A negatively charged glutamate on a helix stood out on the target, a DUF3088 domain-containing protein from Vibrionaceae, because several residues of the antibody's light chain variable domain (VL) met it at once. The heavy chain variable domain (VH) covered a neighboring part of the same surface.

Target sequence: MKPILFVLKMPFQDEGESWICSHCALIEGAIQVNQSWEDHIDIRRIDFPKPRREVVELIGEDKQWLPVLILEDNVTLTDPIEIINYLASTFGGAKVHP

Starting binder, VH then VL: VH: DVQLQESGPSLVKPSQTLSLTCSVTGDYDSDEPWSWIRKFPGNRLEYMGYVDSDGRTYYNPSLKSRISITRDTSKNQYYLDLNSVTTEDTATYYCANNNGDYWGQGTLVTVSA VL: DIVLTQSPATLSVTPGNSVSLSCRASQSVRRSVHWYQQKSHESPRLLIKYAEHRASGIPSRFRGRGRGTRFRLSINSVETEDFGMYFCQQSLYDPLTFGGGTKLEIK

Computed backbone of the complex, before any changes:
């Protein structure tokens, strides 16, 4: 099963302004640097407003915080550095510099 | 189903190069980075480094320029070379995928005059 | 390098009782700590990934918790097959590092 990566679709509107999610932006940057990851993961870009139905259907209503990487047996990673470094350690590529 | 087998000499003299091969069989993802880990007498484990699918490497600074990890994807083989060994390099050497799901059985290498 | 300190070094237990093993990191490794079991003459076996997630085929009596610098592995109702060495390992920053291990032995 391919890992599923949920990130917020950016830019998004909140309170009449345009935003980016800093955690999701870091992950999108890492994907751009490590383009081969796109062959190994299912990347889904989710609209900002809740409920985020695709996320709820897989991991429940109380786990809608993004970003999230969903692995086998519903193992979930929500820290952007952990997500990036997991992908690098699993599929090769660059990690986040400490 | 993935199986890993380390092979190479069990005895190496000081100042020589320790060379090991990891052979991987079964249905595995060849894009994974592969690692070498060693276990010293006294149960201390040391991560030595890895090679990824693009041939890029990471080496533990403790091993500096003595270590080389390479791969041959056509043979599903991964190689460890450790130069200028001393008796302190006596250990059981394991290959593993970098995430630690699969480990070889390990091969004891003794460095002795 | 990130140092992982495991305690106790040895833990003696009667089968059927429960135990808890400690792993402390020298700096935050977030949740990127994994636990391995190694029995005599065997290779390490991954038990817990990312602090709390059991690897495939691992019995539910094994449970992990923690984040940041403090991590624990619990074994509820220890079975005779559980005796051996237990190692924590961090994967957040290179080089990957292992704890010194805890030996679980029969009392």
């Amino acid at each position: 099963m391919k890992p599923i990566l949920f990130v917020l679709k950016m830019p998004f509107q909140d309170e009449g302004e345009s935003w980016i999610c800093s955690h999701c932006a870091l992950i999108e940057g890492a994907i751009q640097v490590n383009q081969s990851w796109e062959d190994h993961i299912d990347i889904r870009r989710i609209d900002f407003p809740k409920p985020r139905r695709e996320v709820v259907e897989l991991i429940g209503e109380d786990k809608q915080w993004l970003p999230v990487l969903i692995l086998e047996d519903n193992v979930t990673l929500t820290d952007p550095i952990e997500i990036i470094n997991y992908l690098a350690s699993t599929f090769g590529g660059a990690k986040v510099h400490p | 189903d993935v199986q890993l087998q380390e092979s190479g000499p069990s005895l190496v003299k000081p100042s020589q190069t320790l060379s090991l091969t990891c052979s991987v069989t079964g249905d595995y993802d060849s894009d994974e980075p592969w690692s070498w880990i060693r276990k010293f007498p006294g149960n201390r484990l040391e991560y030595m480094g890895y090679v990824d699918s693009d041939g890029r490497t990471y080496y533990n600074p403790s091993l500096k320029s003595r270590i080389s990890i390479t791969r041959d994807t056509s043979k599903n083989q991964y190689y460890l070379d450790l130069n200028s060994v001393t008796t302190e390099d006596t250990a059981t050497y394991y290959c593993a995928n970098n995430n630690g799901d699969y480990w070889g059985q390990g091969t004891l290498v003794t460095v002795s005059a | 390098d990130i140092v992982l300190t495991q305690s106790p070094a040895t833990l003696s237990v009667t089968p059927g009782n429960s135990v808890s093993l400690s792993c402390r990191a020298s700096q935050s490794v977030r949740r990127s700590v994994h636990w391995y079991q190694q029995k005599s003459h065997e290779s390490p076996r991954l038990l817990i990934k990312y602090a709390e997630h059991r690897a495939s085929g691992i019995p539910s009596r094994f449970r992990g918790r923690g984040r940041g610098t403090r991590f624990r592995l619990s074994i509820n109702s220890v079975e005779t097959e559980d005796f051996g060495m237990y190692f924590c390992q961090q994967s957040l920053y290179d080089p990957l590092t292992f704890g010194g291990g805890t030996k679980l032995e029969i009392k």

Residues are numbered sequentially along each chain shown. The glutamate is target Glu82. In the starting model, VL Arg30, Arg31, Ser32 and Leu92 all contacted it, while VH Asp31 reached target His40 and VH Asn99 reached target Ser89 and Thr90. Structures and effects alike were computed, not measured: each effect reported below rests on how a structure prediction model judged the interface. Each step altered the best design so far, called the parent.

## Step 1: VL H53Y

The swap H53Y, in CDR-L2, was predicted to strengthen binding, and it was carried into the parent. His53 had rested against target Val75. Tyr53 kept that contact, added Asn74, and formed a hydrogen bond to the backbone of target Thr76. The larger aromatic ring, with its polar hydroxyl, probably suited this strand edge and loop better than the smaller imidazole did.

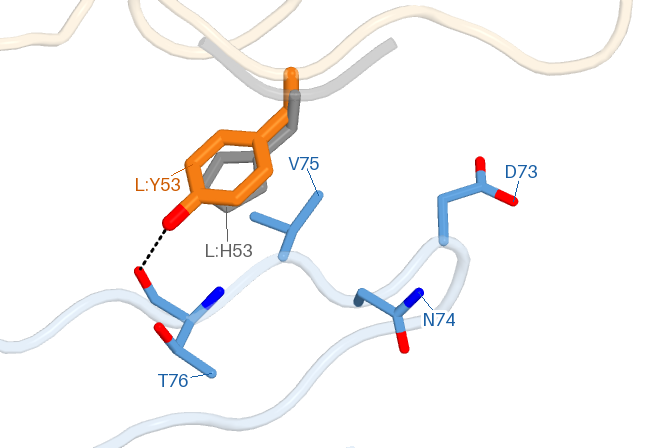
VL H53Y beside target Asp73, Asn74, Val75 and Thr76, with the old side chain in gray, the new one in orange and the target in blue. Each close-up shows one of several predicted models, with close polar atoms joined by dashes; the description keeps to bonds found in a majority of the models.

## Step 2: VL L92S

L92S, in CDR-L3, was computed to be neutral, so the parent was unchanged. Leu92 had lain against target Ile81 and Glu82, and its backbone had hydrogen-bonded to target Asn85. Ser92 kept only a light touch on Asn85, and neighboring VL Tyr93 also let go of target Pro98. Serine is smaller and less greasy, which fits the thinner contact; why this cost nothing overall is not clear from the contacts.

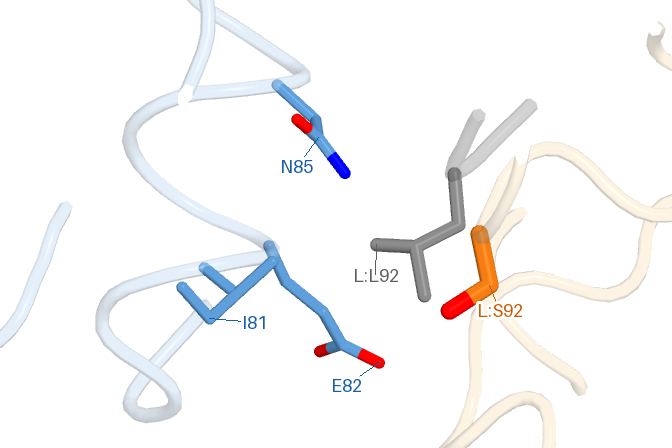
VL L92S beside target Ile81, Glu82 and Asn85.

## Step 3: VL D94G

D94G, also in CDR-L3, was computed to be strongly unfavorable and was dropped. Asp94 had paired its negative charge with the positive charge of target Lys95. Glycine has no side chain to offer, and the model no longer placed the variant reliably against the target. Loss of the charge pair is a likely contributor.

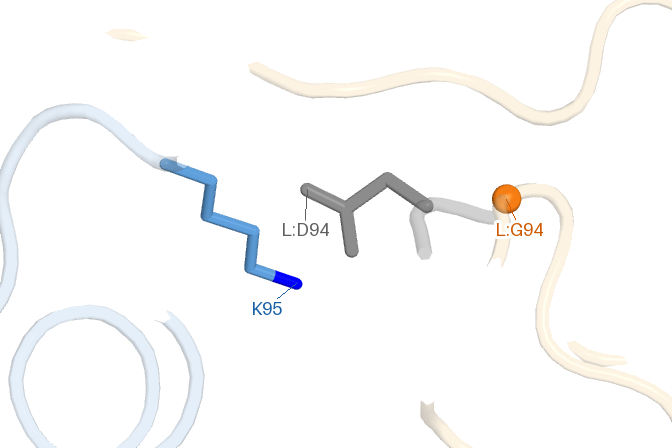
VL D94G beside target Lys95.

## Step 4: VH N98D

N98D, in CDR-H3, was predicted to weaken binding greatly, and the parent stood. The side chain of Asn98 had hydrogen-bonded to the backbone of target Ser89. Aspartate is nearly the same size but carries a negative charge, and with it the model gave no dependable placement. The added charge, rather than any change in bulk, is the likelier problem.

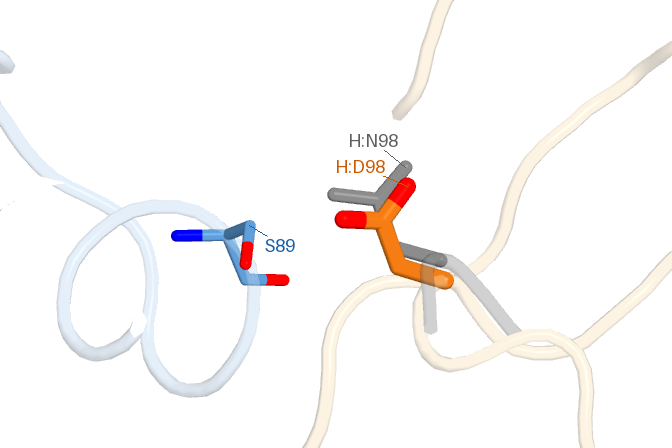
VH N98D beside target Ser89, with the variant laid onto the earlier design's pose.

## Step 5: VH P33F, VL R31K and VL K49H

Together, P33F in CDR-H1, R31K in CDR-L1 and K49H in the VL framework were computed to be strongly unfavorable; none was kept. Pro33 had sat against target Thr90, the backbone of Arg31 had hydrogen-bonded to target Glu82, and Lys49 had formed a salt bridge with target Asp73. The variant had no trustworthy pose, so its new contacts cannot be read. Histidine is a weaker partner than lysine for an acid, and phenylalanine is much bulkier than proline, but the step does not show which swap did the harm.

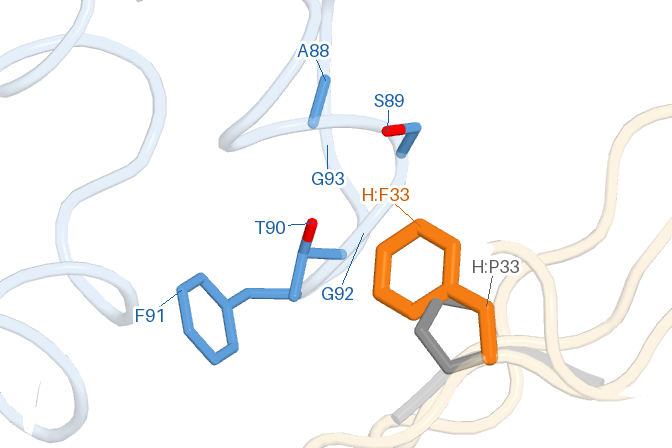
VH P33F, laid onto the earlier design's pose, beside target Ala88, Ser89, Thr90, Phe91, Gly92 and Gly93.

## Step 6: VH E32D, VH N99S and VL S56E

The trio of E32D in CDR-H1, N99S in CDR-H3 and S56E in CDR-L2 was computed to be neutral, and the parent was retained. Glu32 had only grazed target Thr90, and Asp32 made no lasting contact. Asn99 had hydrogen-bonded to target Ser89 and Thr90; the shorter Ser99 did not. Glu56 brought a negative charge near target Asp73, where like charges should repel, and VL Tyr50 lost its contact with target Tyr86. The contacts do not explain why these losses carried no net cost, and opposing effects may be hidden in the group.

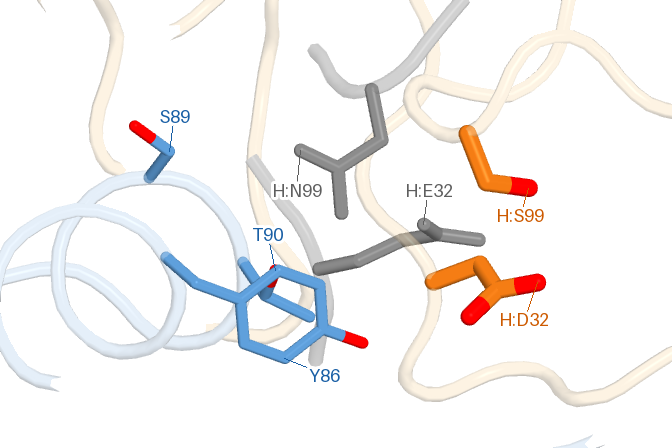
VH N99S and E32D beside target Tyr86, Ser89 and Thr90.

## Step 7: VH N99Y, VL L92Q and VL Y93W

N99Y in CDR-H3, combined with L92Q and Y93W in CDR-L3, was predicted to weaken binding greatly, and all three were discarded. In the parent, Asn99 bonded to target Ser89 and Thr90, Leu92 covered Ile81 and Glu82, and Tyr93 lay against Pro98. The variant was not placed with confidence. Two of the swaps added bulk, which may have crowded the interface, but no single one can be blamed. L92S had been neutral, so loss of the leucine alone need not be the cause.

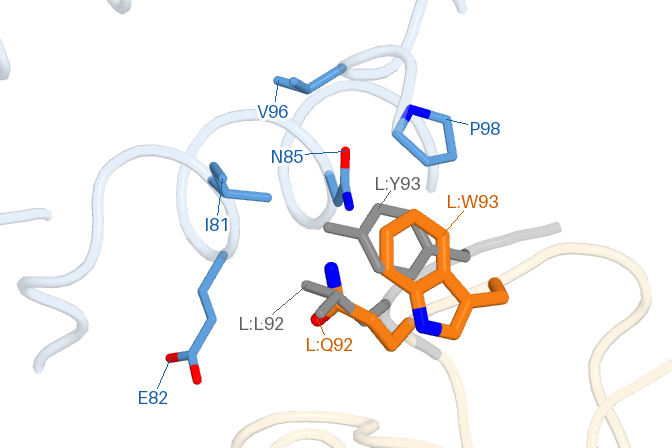
VL L92Q and Y93W beside target Ile81, Glu82, Asn85, Val96 and Pro98.

## Step 8: VH D31N

D31N, in CDR-H1, was computed to make no real difference, and the parent remained. Asn31 lay against target His40 just as Asp31 had. Elsewhere, the backbone of VL Ser56 gained a hydrogen bond to target Asp73. The two side chains are close in size, so the negative charge at this position apparently mattered little.

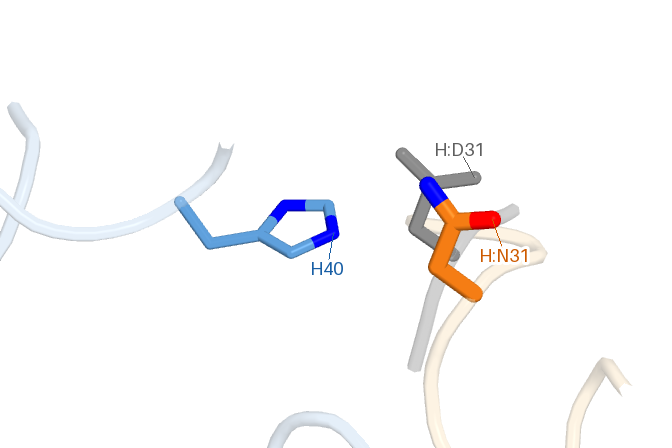
VH D31N beside target His40.

## Step 9: VL Y50W

Y50W, in CDR-L2, was computed to be neutral and was not adopted. Tyr50 had covered target Leu77 and Tyr86. Trp50 held both and also reached Val75. One broad aromatic side chain replaced another, which probably explains why the contact survived, though the extra reach brought no predicted gain.

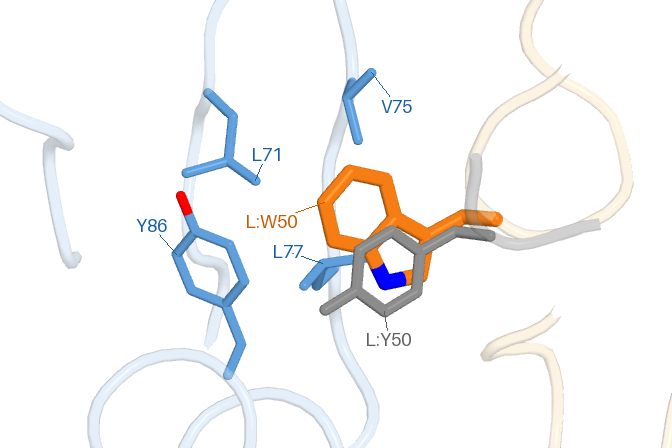
VL Y50W beside target Leu71, Val75, Leu77 and Tyr86.

## Step 10: VH D31Y

D31Y, at the CDR-H1 position that had just accepted asparagine, was predicted to strengthen binding and joined the parent. Asp31 had touched only target His40; Tyr31 touched His40 and Phe91. VL Leu92 lost its contact with target Glu82 in the same model. The gain plausibly came from an aromatic ring facing two ringed target residues, where a small acid had offered little surface.

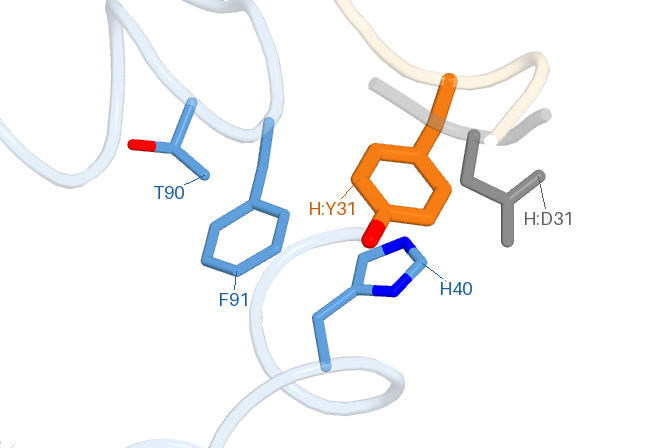
VH D31Y beside target His40, Thr90 and Phe91.

## Step 11: VL Y50T

Y50T, in CDR-L2, was computed to be strongly unfavorable, so Tyr50 stayed. Tyr50 had covered target Leu77 and Tyr86. With threonine there, the model could not settle the binder on the target. Threonine is small and has no ring, and it probably left these two residues poorly covered.

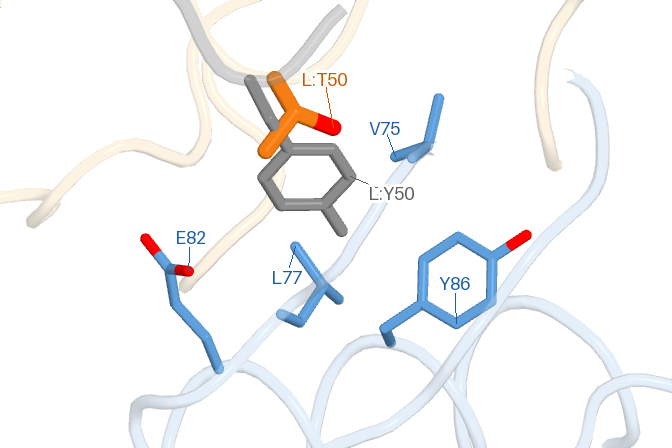
VL Y50T beside target Val75, Leu77, Glu82 and Tyr86.

## Step 12: VL Y53T

Y53T, at the CDR-L2 position changed in the first step, was predicted to weaken binding, and the parent kept its tyrosine. Tyr53 had contacted target Asn74 and Val75 and hydrogen-bonded to Thr76; Thr53 kept only Val75. VL Leu92 regained Glu82, while VH Asn99 lost its contact with Ser89. The smaller side chain likely could not span the same patch.

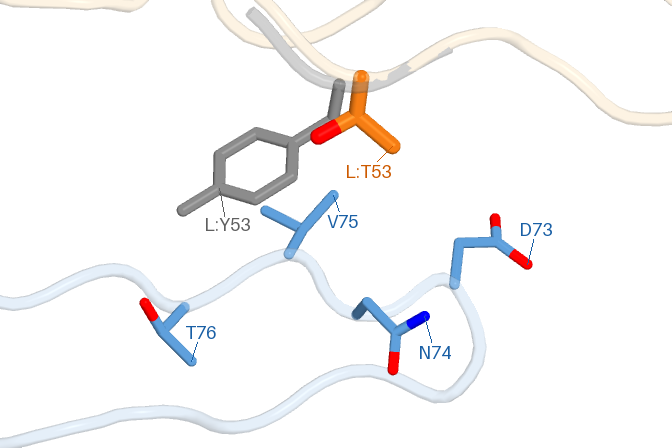
VL Y53T beside target Asp73, Asn74, Val75 and Thr76.

## Step 13: VL Y50M

Y50M, in CDR-L2, was computed to be strongly unfavorable and was rejected. Tyr50 had again covered target Leu77 and Tyr86, and the methionine variant had no reliable pose. Methionine is greasy and fairly long but not aromatic, so greasiness alone seems not to have been enough here.

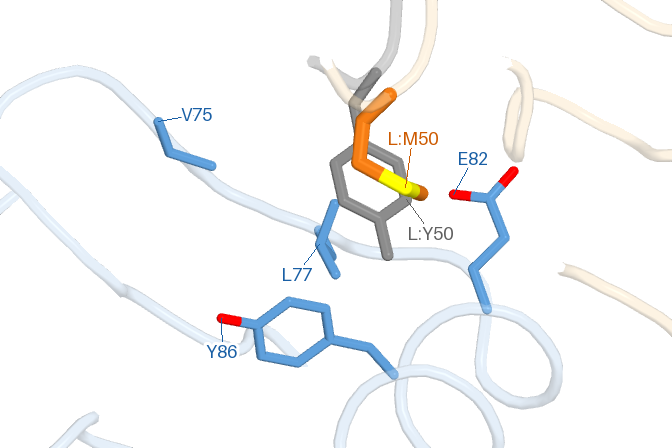
VL Y50M beside target Val75, Leu77, Glu82 and Tyr86.

## Step 14: VL D94G

D94G, tried again in CDR-L3 on the newer parent, was predicted to weaken binding, though less drastically than before. The parent was kept. Asp94 had formed a salt bridge with target Lys95, and Gly94 made no lasting contact. This time the binder still held its place. The missing charge again offers the simplest explanation.

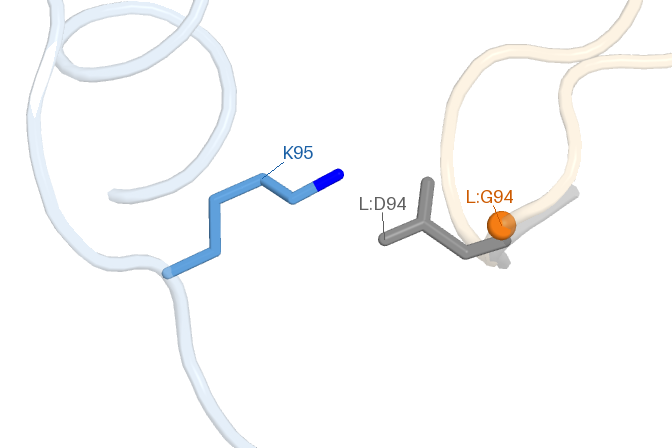
VL D94G beside target Lys95, on the newer parent.

## Step 15: VH Y31F

Y31F, in CDR-H1, was computed to be neutral, leaving Tyr31 in the parent. Phe31 covered target His40 and Phe91 as Tyr31 had. VL Leu92 gained contact with Glu82, and VH Pro33 lost its contact with Gly92. The two side chains differ only by a hydroxyl, so the ring was probably what counted.

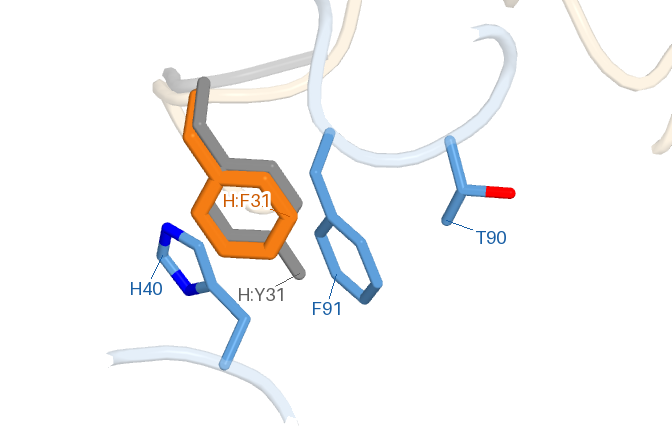
VH Y31F beside target His40, Thr90 and Phe91.

## Step 16: VH P33V

P33V, in CDR-H1, was computed to be favorable and entered the parent. Pro33 had pressed against target Ser89, Thr90 and Gly92, whereas Val33 met them, and Phe91, only lightly. Around it, the side chain of VH Asn98 gained a hydrogen bond to the backbone of Ser89, VL Leu92 met Glu82, and VL Asp94 lay closer along Lys95; VH Asn99 lost its contact with Ser89. The valine's own contacts do not explain the benefit, which may lie in these neighbors.

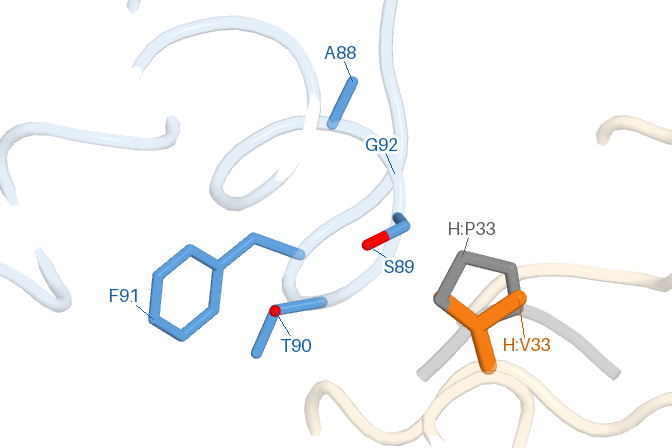
VH P33V beside target Ala88, Ser89, Thr90, Phe91 and Gly92.

## Step 17: VL Y50M

Y50M, repeated in CDR-L2 on the newest parent, was predicted to weaken binding greatly, and Tyr50 was retained. Met50 did reach target Leu77 and now Glu82, but not Tyr86. The backbone of VL Ser91 gained a hydrogen bond to Lys95, while VL Ser32 lost its hydrogen bonds to Glu82 and VH Asn99 lost its bond to Ser89. Losing the aromatic ring probably weakened the fit to Tyr86.

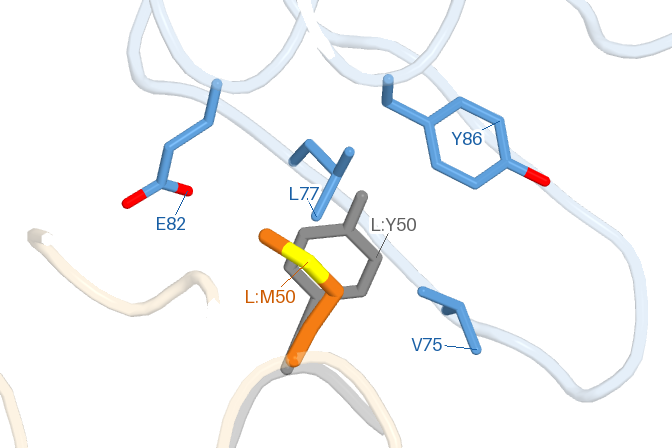
VL Y50M beside target Val75, Leu77, Glu82 and Tyr86, on the newer parent.

## Step 18: VH S30Y, VH E32R and VL D94L

S30Y and E32R in CDR-H1, taken with D94L in CDR-L3, were predicted to strengthen binding, and all three were carried forward. Ser30 and Glu32 had made no lasting contact. Tyr30 covered target Pro3, Thr90 and Phe91 and hydrogen-bonded to Tyr86; Arg32 lay against His40 and Phe91, and its backbone bonded to that of Thr90. VH Val33 now sat firmly on Ser89 and Thr90. In exchange, VH Tyr31 left His40 and Phe91, and Leu94 gave up the salt bridge to Lys95 for a slight touch. The new CDR-H1 surface probably outweighed that loss, but the swaps were not separated.

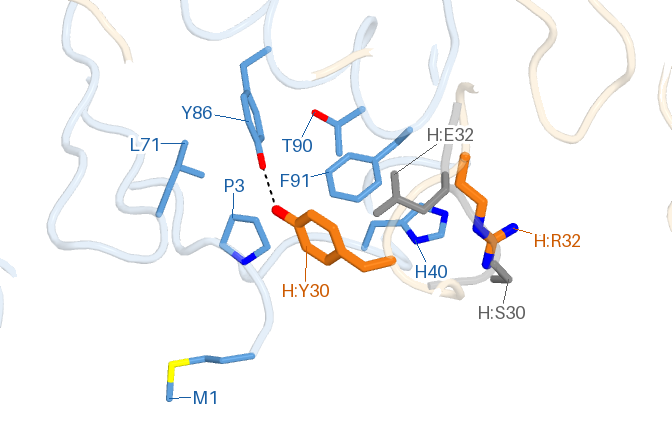
VH S30Y and E32R beside target Met1, Pro3, His40, Leu71, Tyr86, Thr90 and Phe91, with the old binder laid onto the new pose.

## The final design

The last parent was the best design overall. It carried VH S30Y, D31Y, E32R and P33V and VL H53Y and D94L, and was predicted to bind far more strongly than the start.

Final binder, VH then VL: VH: DVQLQESGPSLVKPSQTLSLTCSVTGDYDYYRVWSWIRKFPGNRLEYMGYVDSDGRTYYNPSLKSRISITRDTSKNQYYLDLNSVTTEDTATYYCANNNGDYWGQGTLVTVSA VL: DIVLTQSPATLSVTPGNSVSLSCRASQSVRRSVHWYQQKSHESPRLLIKYAEYRASGIPSRFRGRGRGTRFRLSINSVETEDFGMYFCQQSLYLPLTFGGGTKLEIK

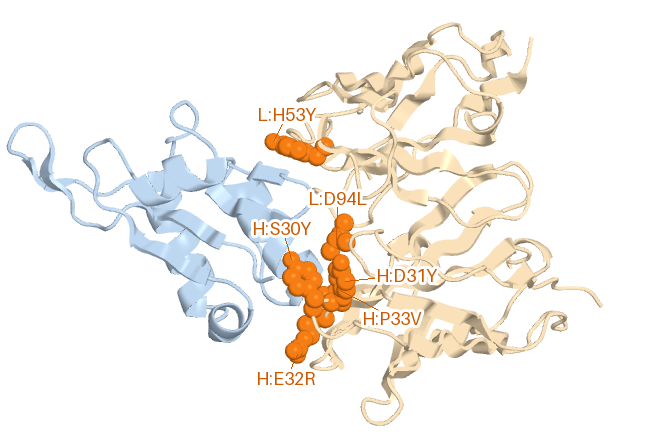
The whole final complex, with the target in pale blue, the binder in pale orange and the side chains that differ from the start as orange spheres.

## What this target wants from a binder

The predictions favor a broad aromatic side chain at VL position 50, over target Leu77 and Tyr86: tyrosine and tryptophan were equivalent, while threonine and methionine were strongly unfavorable. At VL position 53, they favor tyrosine over histidine or threonine, to cover Asn74 and Val75 and bond with Thr76.

In CDR-H1, an aromatic residue at position 31 was favored over aspartate when it faced His40 and Phe91, although Tyr31 no longer made those contacts in the final model. Tyr30 and Arg32 covered much of that area instead, but their separate worth is untested. Valine at position 33 was favored over proline; phenylalanine there appeared only in a failed group.

In CDR-H3, the predictions favor neutral asparagine over aspartate at position 98. At VL position 94, glycine was unfavorable twice, yet leucine was tolerated alongside the new CDR-H1 residues, so a charge partner for Lys95 looks helpful but not essential. VL position 92 accepted serine.

Charge deserves care. VL Arg30 and Lys49 paired with target Asp79 and Asp73 in the final model, whereas VH Asp101 remained near target Glu72, a like-charge contact that would be better avoided.